# Design review: a minibinder against a DNA transformation protein

The target was a DNA transformation protein from Betaproteobacteria.

Target sequence: MSASAEFVSHVRELLAPIGPLGGGRFFGGHAIKHHGNQFAMVMGNTLYFRVSEGSLPDFEKRGCQPFTYSTKNGIVQVRKYYAAPDDLLDDPRELVSWARHAIHAAQES

Starting binder sequence: SKYFEKLSPEAKKMVEKYYKKFMKYILDDKKKEEAAEEFLKAYEKLKEENPDDPELEGKLLLVYLDVLDEVKRVRRKLKQ

All structures and binding outcomes described here came from computation rather than experiment.

## 1. L65M

Binder L65, in helix 4, rested against target Y81 and made a backbone hydrogen bond with target K80. The L65M variant's predicted affinity was maintained, and the starting design remained the lead. Methionine reached target F26, M41, V78, K80 and Y81, but this broader contact brought no clear benefit.

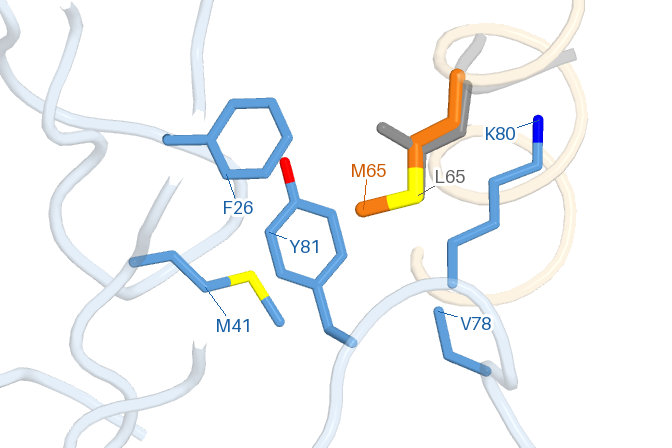
L65M beside target F26, M41, V78, K80 and Y81, with the old side chain gray, the new one orange and target residues blue. Dashes in these pictures mark polar contacts in a single prediction; the discussion ignores those that don't recur across predictions.

## 2. L40Q

Binder L40, in helix 3, touched only target F27. With L40Q, predicted association was favored over the current lead, and the mutation was kept. Glutamine lay along target R25, F26 and F27 and hydrogen-bonded to the F27 backbone, while binder L61 and L65 gained contact with target V78 and F26, respectively. The longer side chain probably covered this stretch better.

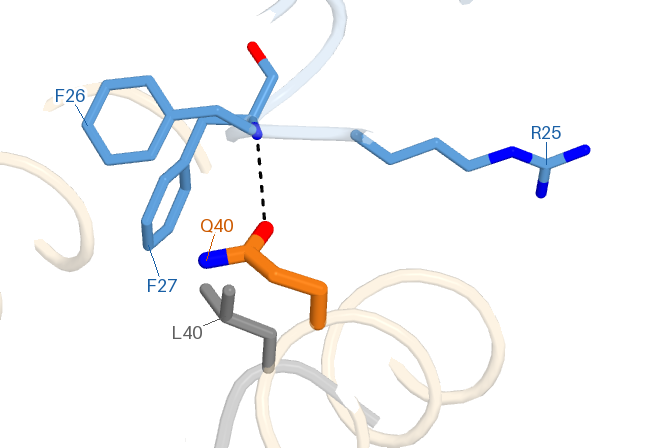
L40Q with target R25, F26 and F27.

## 3. E44R, Y64P and L65I

Binder E44, in helix 3, grazed target R25. In helix 4, Y64 lay against target F26 and F27, and L65 against target F26, K80 and Y81. Predicted engagement by the triple variant waned sharply, and it was dropped. It could not be placed reliably on the target. Proline removes an aromatic ring here and may disrupt the helix, making Y64P a plausible cause, though it was not tested alone.

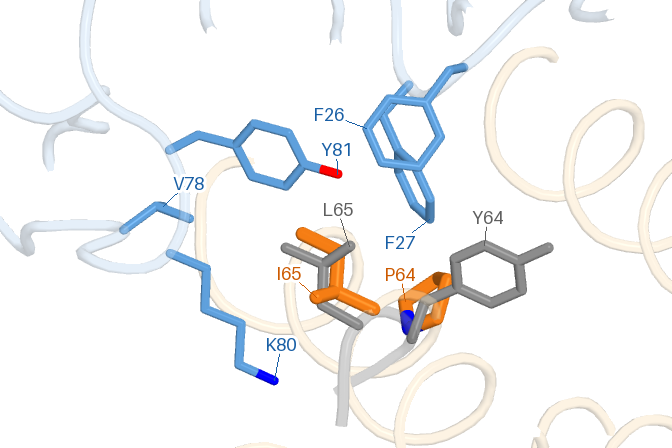
L65I and Y64P overlaid on the earlier design's pose, with target F26, F27, V78, K80 and Y81.

## 4. E55R, E57R and D66P

Along binder helix 4, E55 contacted target T71 and K72, E57 met target F27 and G28, and D66 formed a salt bridge with target K80. Upon these mutations, the complex was predicted to form far less readily, so the lead stood.

Binder R55 and R57 hydrogen-bonded to the target backbone at S70 and F27, respectively. Binder P66 made no lasting contact, and L61 and L65 lost some hydrophobic packing. Proline may have distorted the helix, but its effect could not be separated from the charge reversals.

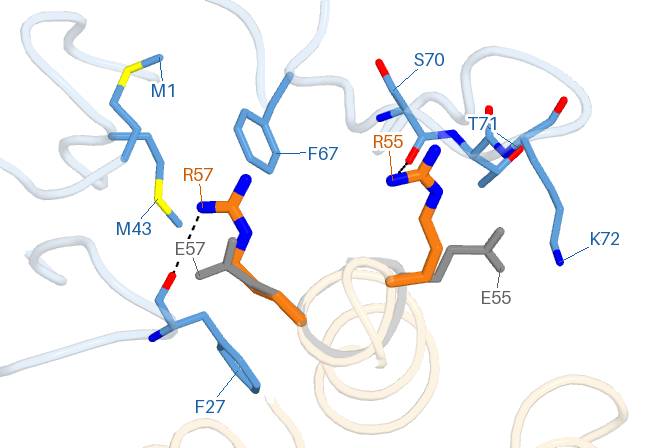
E55R and E57R with target F27, S70, T71 and K72.

## 5. Q40M

Binder Q40 spanned target R25 to F27 and hydrogen-bonded to the F27 backbone. In terms of predicted binding, Q40M was neither a gain nor a loss, and glutamine stayed. Methionine covered the same residues without the hydrogen bond, suggesting that a long, unbranched shape explained the advantage over leucine better than polarity did.

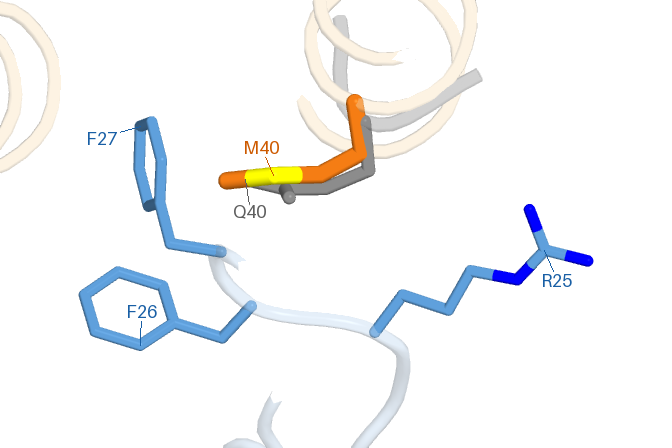
Q40M with target R25, F26 and F27.

## 6. G58A

Binder G58, in helix 4, only brushed target Y69. The G58A variant's predicted affinity increased, and it became the current lead. The added methyl group sat against target Y69 and V76. Binder E55, E57 and D69 gained hydrogen bonds to target N73, Y69 and S109, respectively, although E55 lost one to target K72. Alanine probably filled a small gap and may also have steadied the helix.

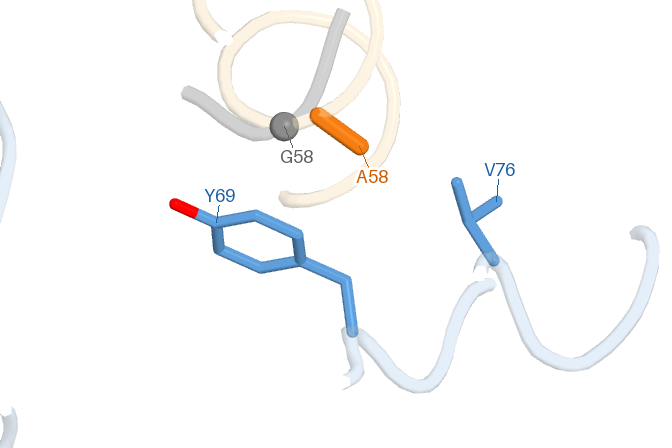
G58A with target Y69 and V76.

## 7. P54G

Binder P54, early in helix 4, lightly touched target Y69, S70 and T71. For the binder carrying P54G, modelled association was on par with the current lead, which was retained. Glycine kept only a faint contact with target T71, so the proline ring apparently contributed little.

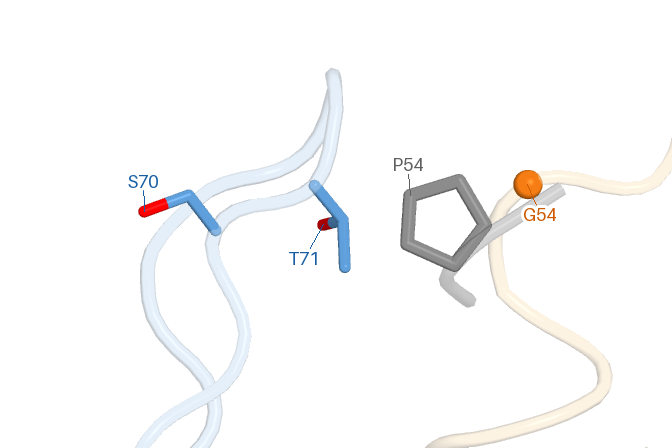
P54G with target S70 and T71.

## 8. E44K, A58K and L65M

Binder E44 formed a salt bridge with target R25, A58 sat against target Y69 and V76, and L65 met target F26, K80 and Y81. Computed engagement by this variant fell steeply, and it was discarded. No dependable bound structure emerged. Since L65M had been neutral earlier, the lysines were the likelier causes: K58 could have crowded a small space, and K44 could have repelled target R25. Neither was isolated.

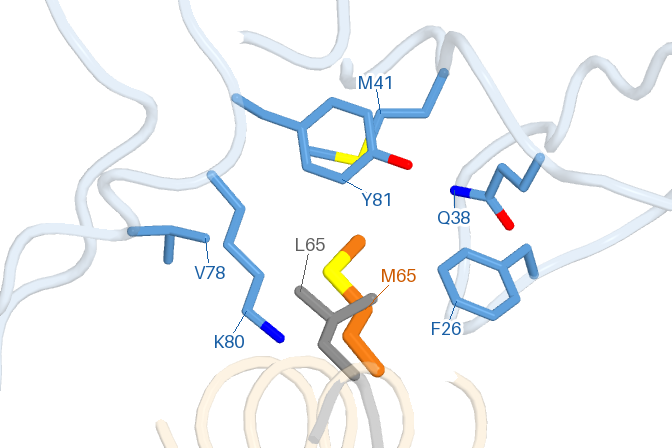
L65M with target F26, Q38, M41, V78, K80 and Y81.

## 9. E57Y

Binder E57 lay against target F27 and Y69, hydrogen-bonding to Y69 and the backbone of target G28. Upon E57Y, the complex was predicted to form less readily, so glutamate stayed. Tyrosine touched both rings but traded those hydrogen bonds for one to the target F27 backbone. Binder E44 also lost its salt bridge with target R25. Accommodating a rigid, bulky ring may have shifted the interface unfavorably.

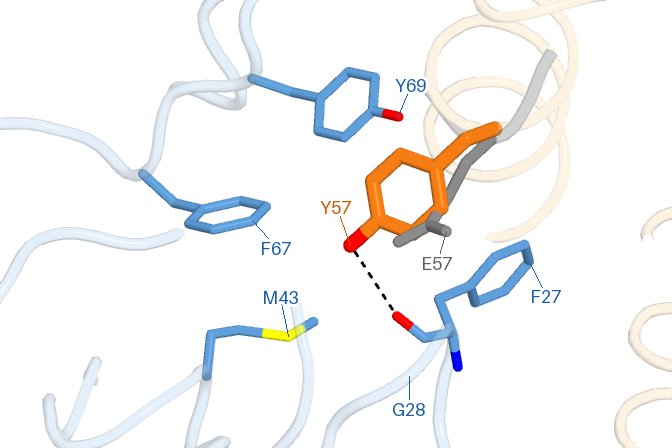
E57Y with target F27, G28, M43, F67 and Y69.

## 10. K41E, K59F and L61M

Binder K41 in helix 3 and K59 in helix 4 had no persistent target contacts, while L61 sat among target F26, F27, Y69 and V78. In terms of predicted binding, the combination was an improvement over the current lead, and all three mutations were carried forward.

Binder E41 took over the salt bridge to target R25 from E44, F59 skimmed target V76, and M61 added target F67 to leucine's contacts. Flexible methionine may have fitted the aromatic cluster better, but this variant could not assign the gain to any one mutation.

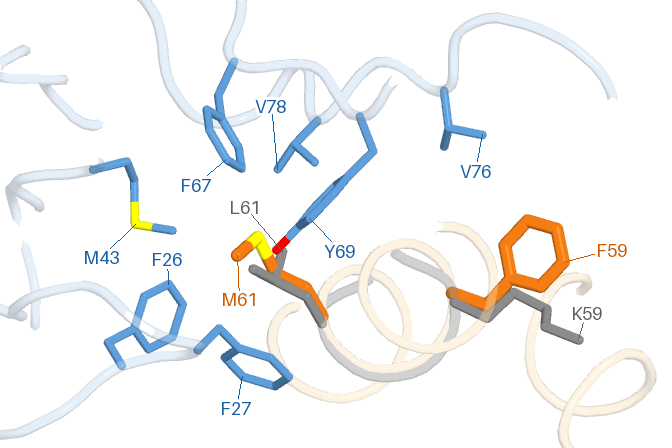
L61M and K59F with target F26, F27, F67, Y69, V76 and V78.

## 11. F39M, Y64L and L65N

Binder F39, in helix 3, touched target F27, while Y64 met target F26 and F27, and L65 met target F26 and Y81. The variant's predicted affinity decreased greatly, leaving the lead unchanged. Its placement was too uncertain to yield contacts. Removing two rings and adding a polar asparagine probably eroded the hydrophobic surface facing the target phenylalanines, though the share of each mutation was unknown.

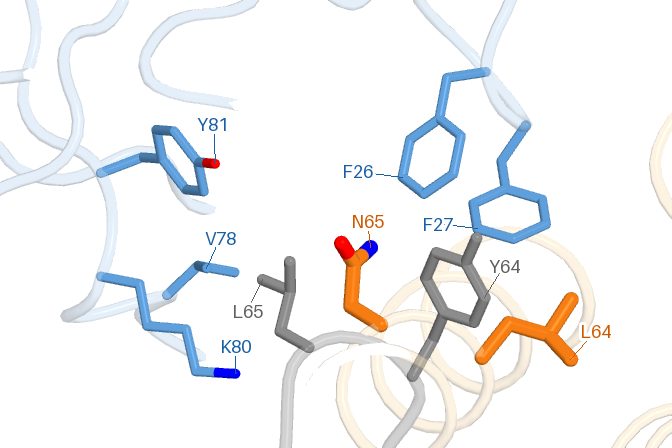
L65N and Y64L with target F26, F27, V78, K80 and Y81.

## 12. E41P

Binder E41 formed a salt bridge with target R25. With E41P, predicted association matched the current lead, and glutamate was retained. Proline had no stable target contact, and binder Q40 lost its packing against target F27. The salt bridge therefore seemed dispensable, hinting that it had not driven the gain in variant 10.

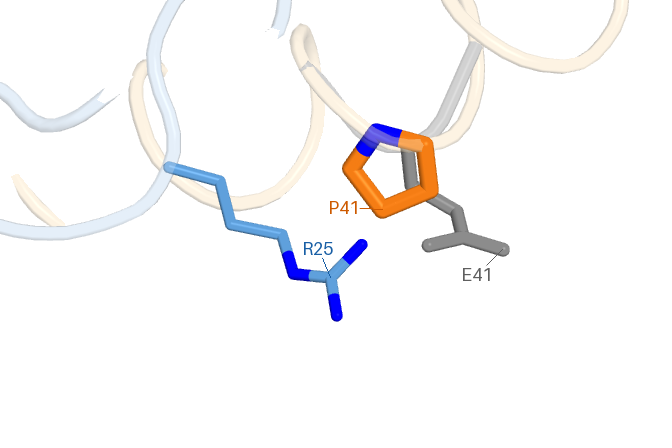
E41P with target R25.

## 13. L62M

Binder L62, in helix 4, rested on target V78. Predicted engagement by the L62M variant persisted essentially unchanged, and leucine stayed. Methionine reached target V76 as well as V78, but either hydrophobic side chain appeared sufficient against this strand.

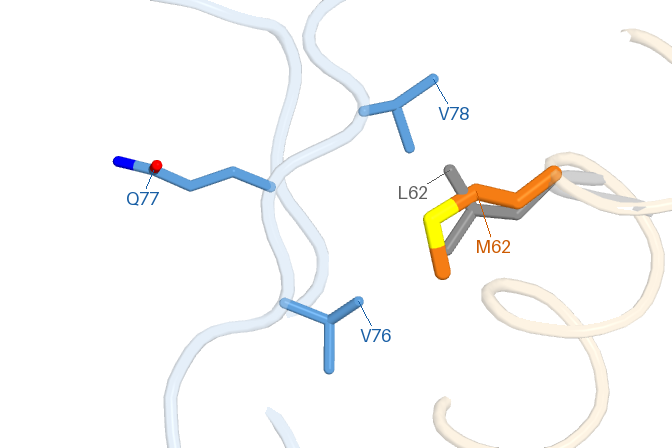
L62M with target V76, Q77 and V78.

## 14. E41D, E57R and K72R

Binder E41 paired with target R25, and E57 touched target Y69. Binder K72, in helix 4, hydrogen-bonded to target A106 and S109 but sat near the like charge of target R50. Upon these mutations, the modelled complex formed about as readily, and none was adopted.

Binder D41 kept the salt bridge, and R57 still touched target Y69. Binder R72 met target N37 and hydrogen-bonded to the backbones of target A106, Q107 and S109. Unless opposing effects cancelled, these extra contacts added little and position 57 did not need a negative charge.

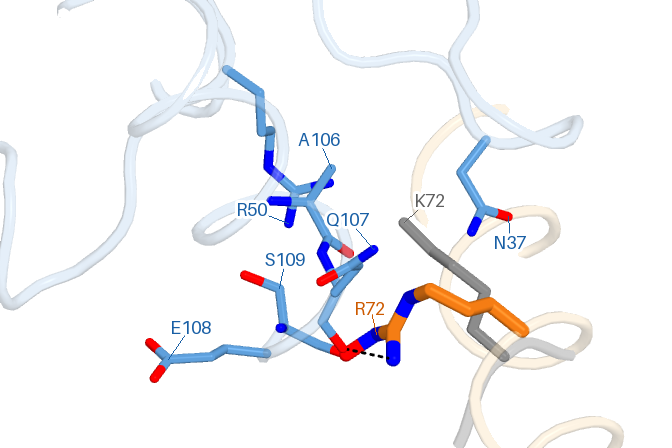
K72R with target N37, R50, A106, Q107, E108 and S109.

## 15. E33L, A58G and L65I

Binder E33, in helix 3, formed a salt bridge with target K33. Binder A58 contacted target Y69 and V76, and L65 contacted target F26 and Y81. In terms of predicted binding, this variant was a large step backward and was set aside.

The salt bridge vanished, binder G58 only grazed target Y69, and binder Q40 lost much of its hold on target R25 to F27. Isoleucine kept leucine's partners. Reversing the beneficial G58A probably contributed, although the other mutations may have added to the loss.

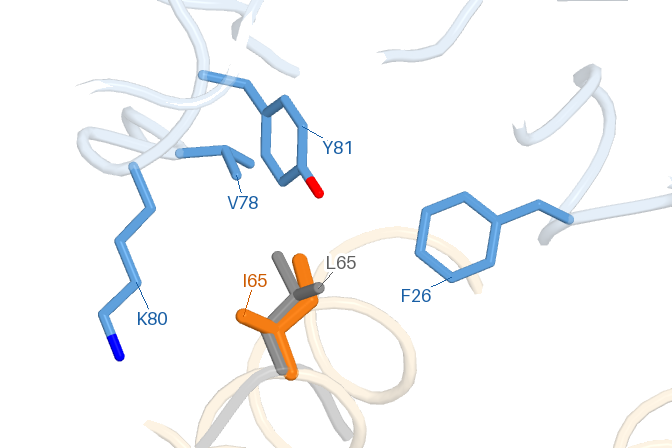
L65I with target F26, V78, K80 and Y81.

## 16. Q40L, A58G and L62K

Binder Q40 covered target R25 to F27, A58 met target Y69 and V76, and L62 rested on target V78. The variant's predicted affinity dropped markedly, and the lead was kept. Binder L40 reached only target F27, G58 scarcely met target Y69, and K62 touched target V76 instead of V78. Undoing two individually helpful mutations likely explained much of the decline, leaving the cost of a charge beside the valines unresolved.

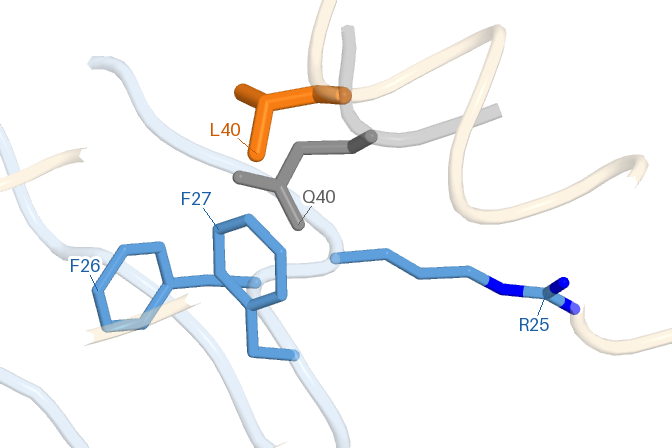
Q40L with target R25, F26 and F27.

## 17. L65V

Binder L65 lay against target F26 and Y81. For the binder carrying L65V, predicted association was level with the current lead, which stayed in place. The shorter valine made only glancing contact with target F26, K80 and Y81. Together with L65M, this suggested that the position tolerated hydrophobic side chains of different sizes.

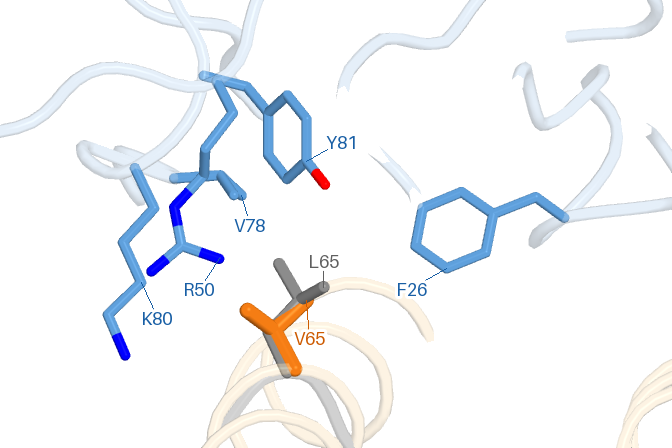
L65V with target F26, R50, V78, K80 and Y81.

## What the predictions favor

The best design was variant 10, carrying L40Q, K41E, G58A, K59F and L61M. Its predicted binding was far better than the starting design's, and its interface was modelled with confidence.

Final binder sequence: SKYFEKLSPEAKKMVEKYYKKFMKYILDDKKKEEAAEEFQEAYEKLKEENPDDPELEAFLMLVYLDVLDEVKRVRRKLKQ

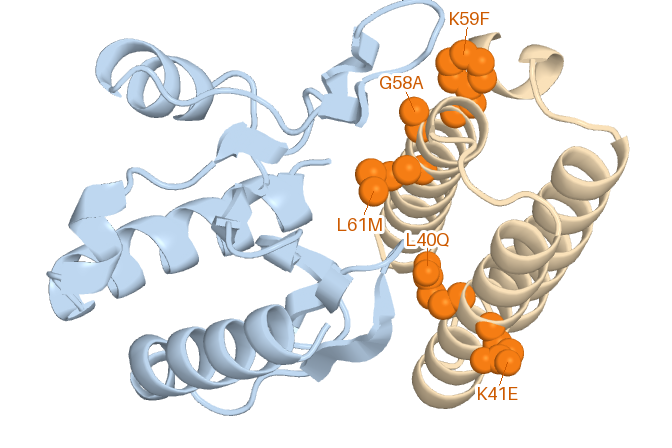
The final complex, with the target pale blue, the binder pale orange and side chains that differ from the start as orange spheres.

The predictions favored a hydrophobic face, built from binder helices 3 and 4, over target F26, F27, F67, Y69, V76 and V78. The clearest preferences were a long, unbranched glutamine or methionine at binder position 40 and alanine at 58. Binder F39, Y43, L60, M61 and Y64 surrounded target F27, although M61 was favored only together with E41 and F59. Binder position 62 accepted leucine or methionine, and 65 accepted either of those or valine.

Around this core, binder E33 paired with target K33, D66 with target K80, and D69 with target R50 and K80, but none was tested alone. Binder positions 41 and 54 were permissive, and extra contacts at 62, 65 or 72 brought no evident gain.

The predictions disfavored leucine at binder position 40, glycine at 58 and tyrosine at 57. On the weaker evidence of combined mutations, they also argued against proline at 64 or 66, lysine at 58, positive charge at 44, polar residues at 62 or 65, and removing the rings at 39 and 64.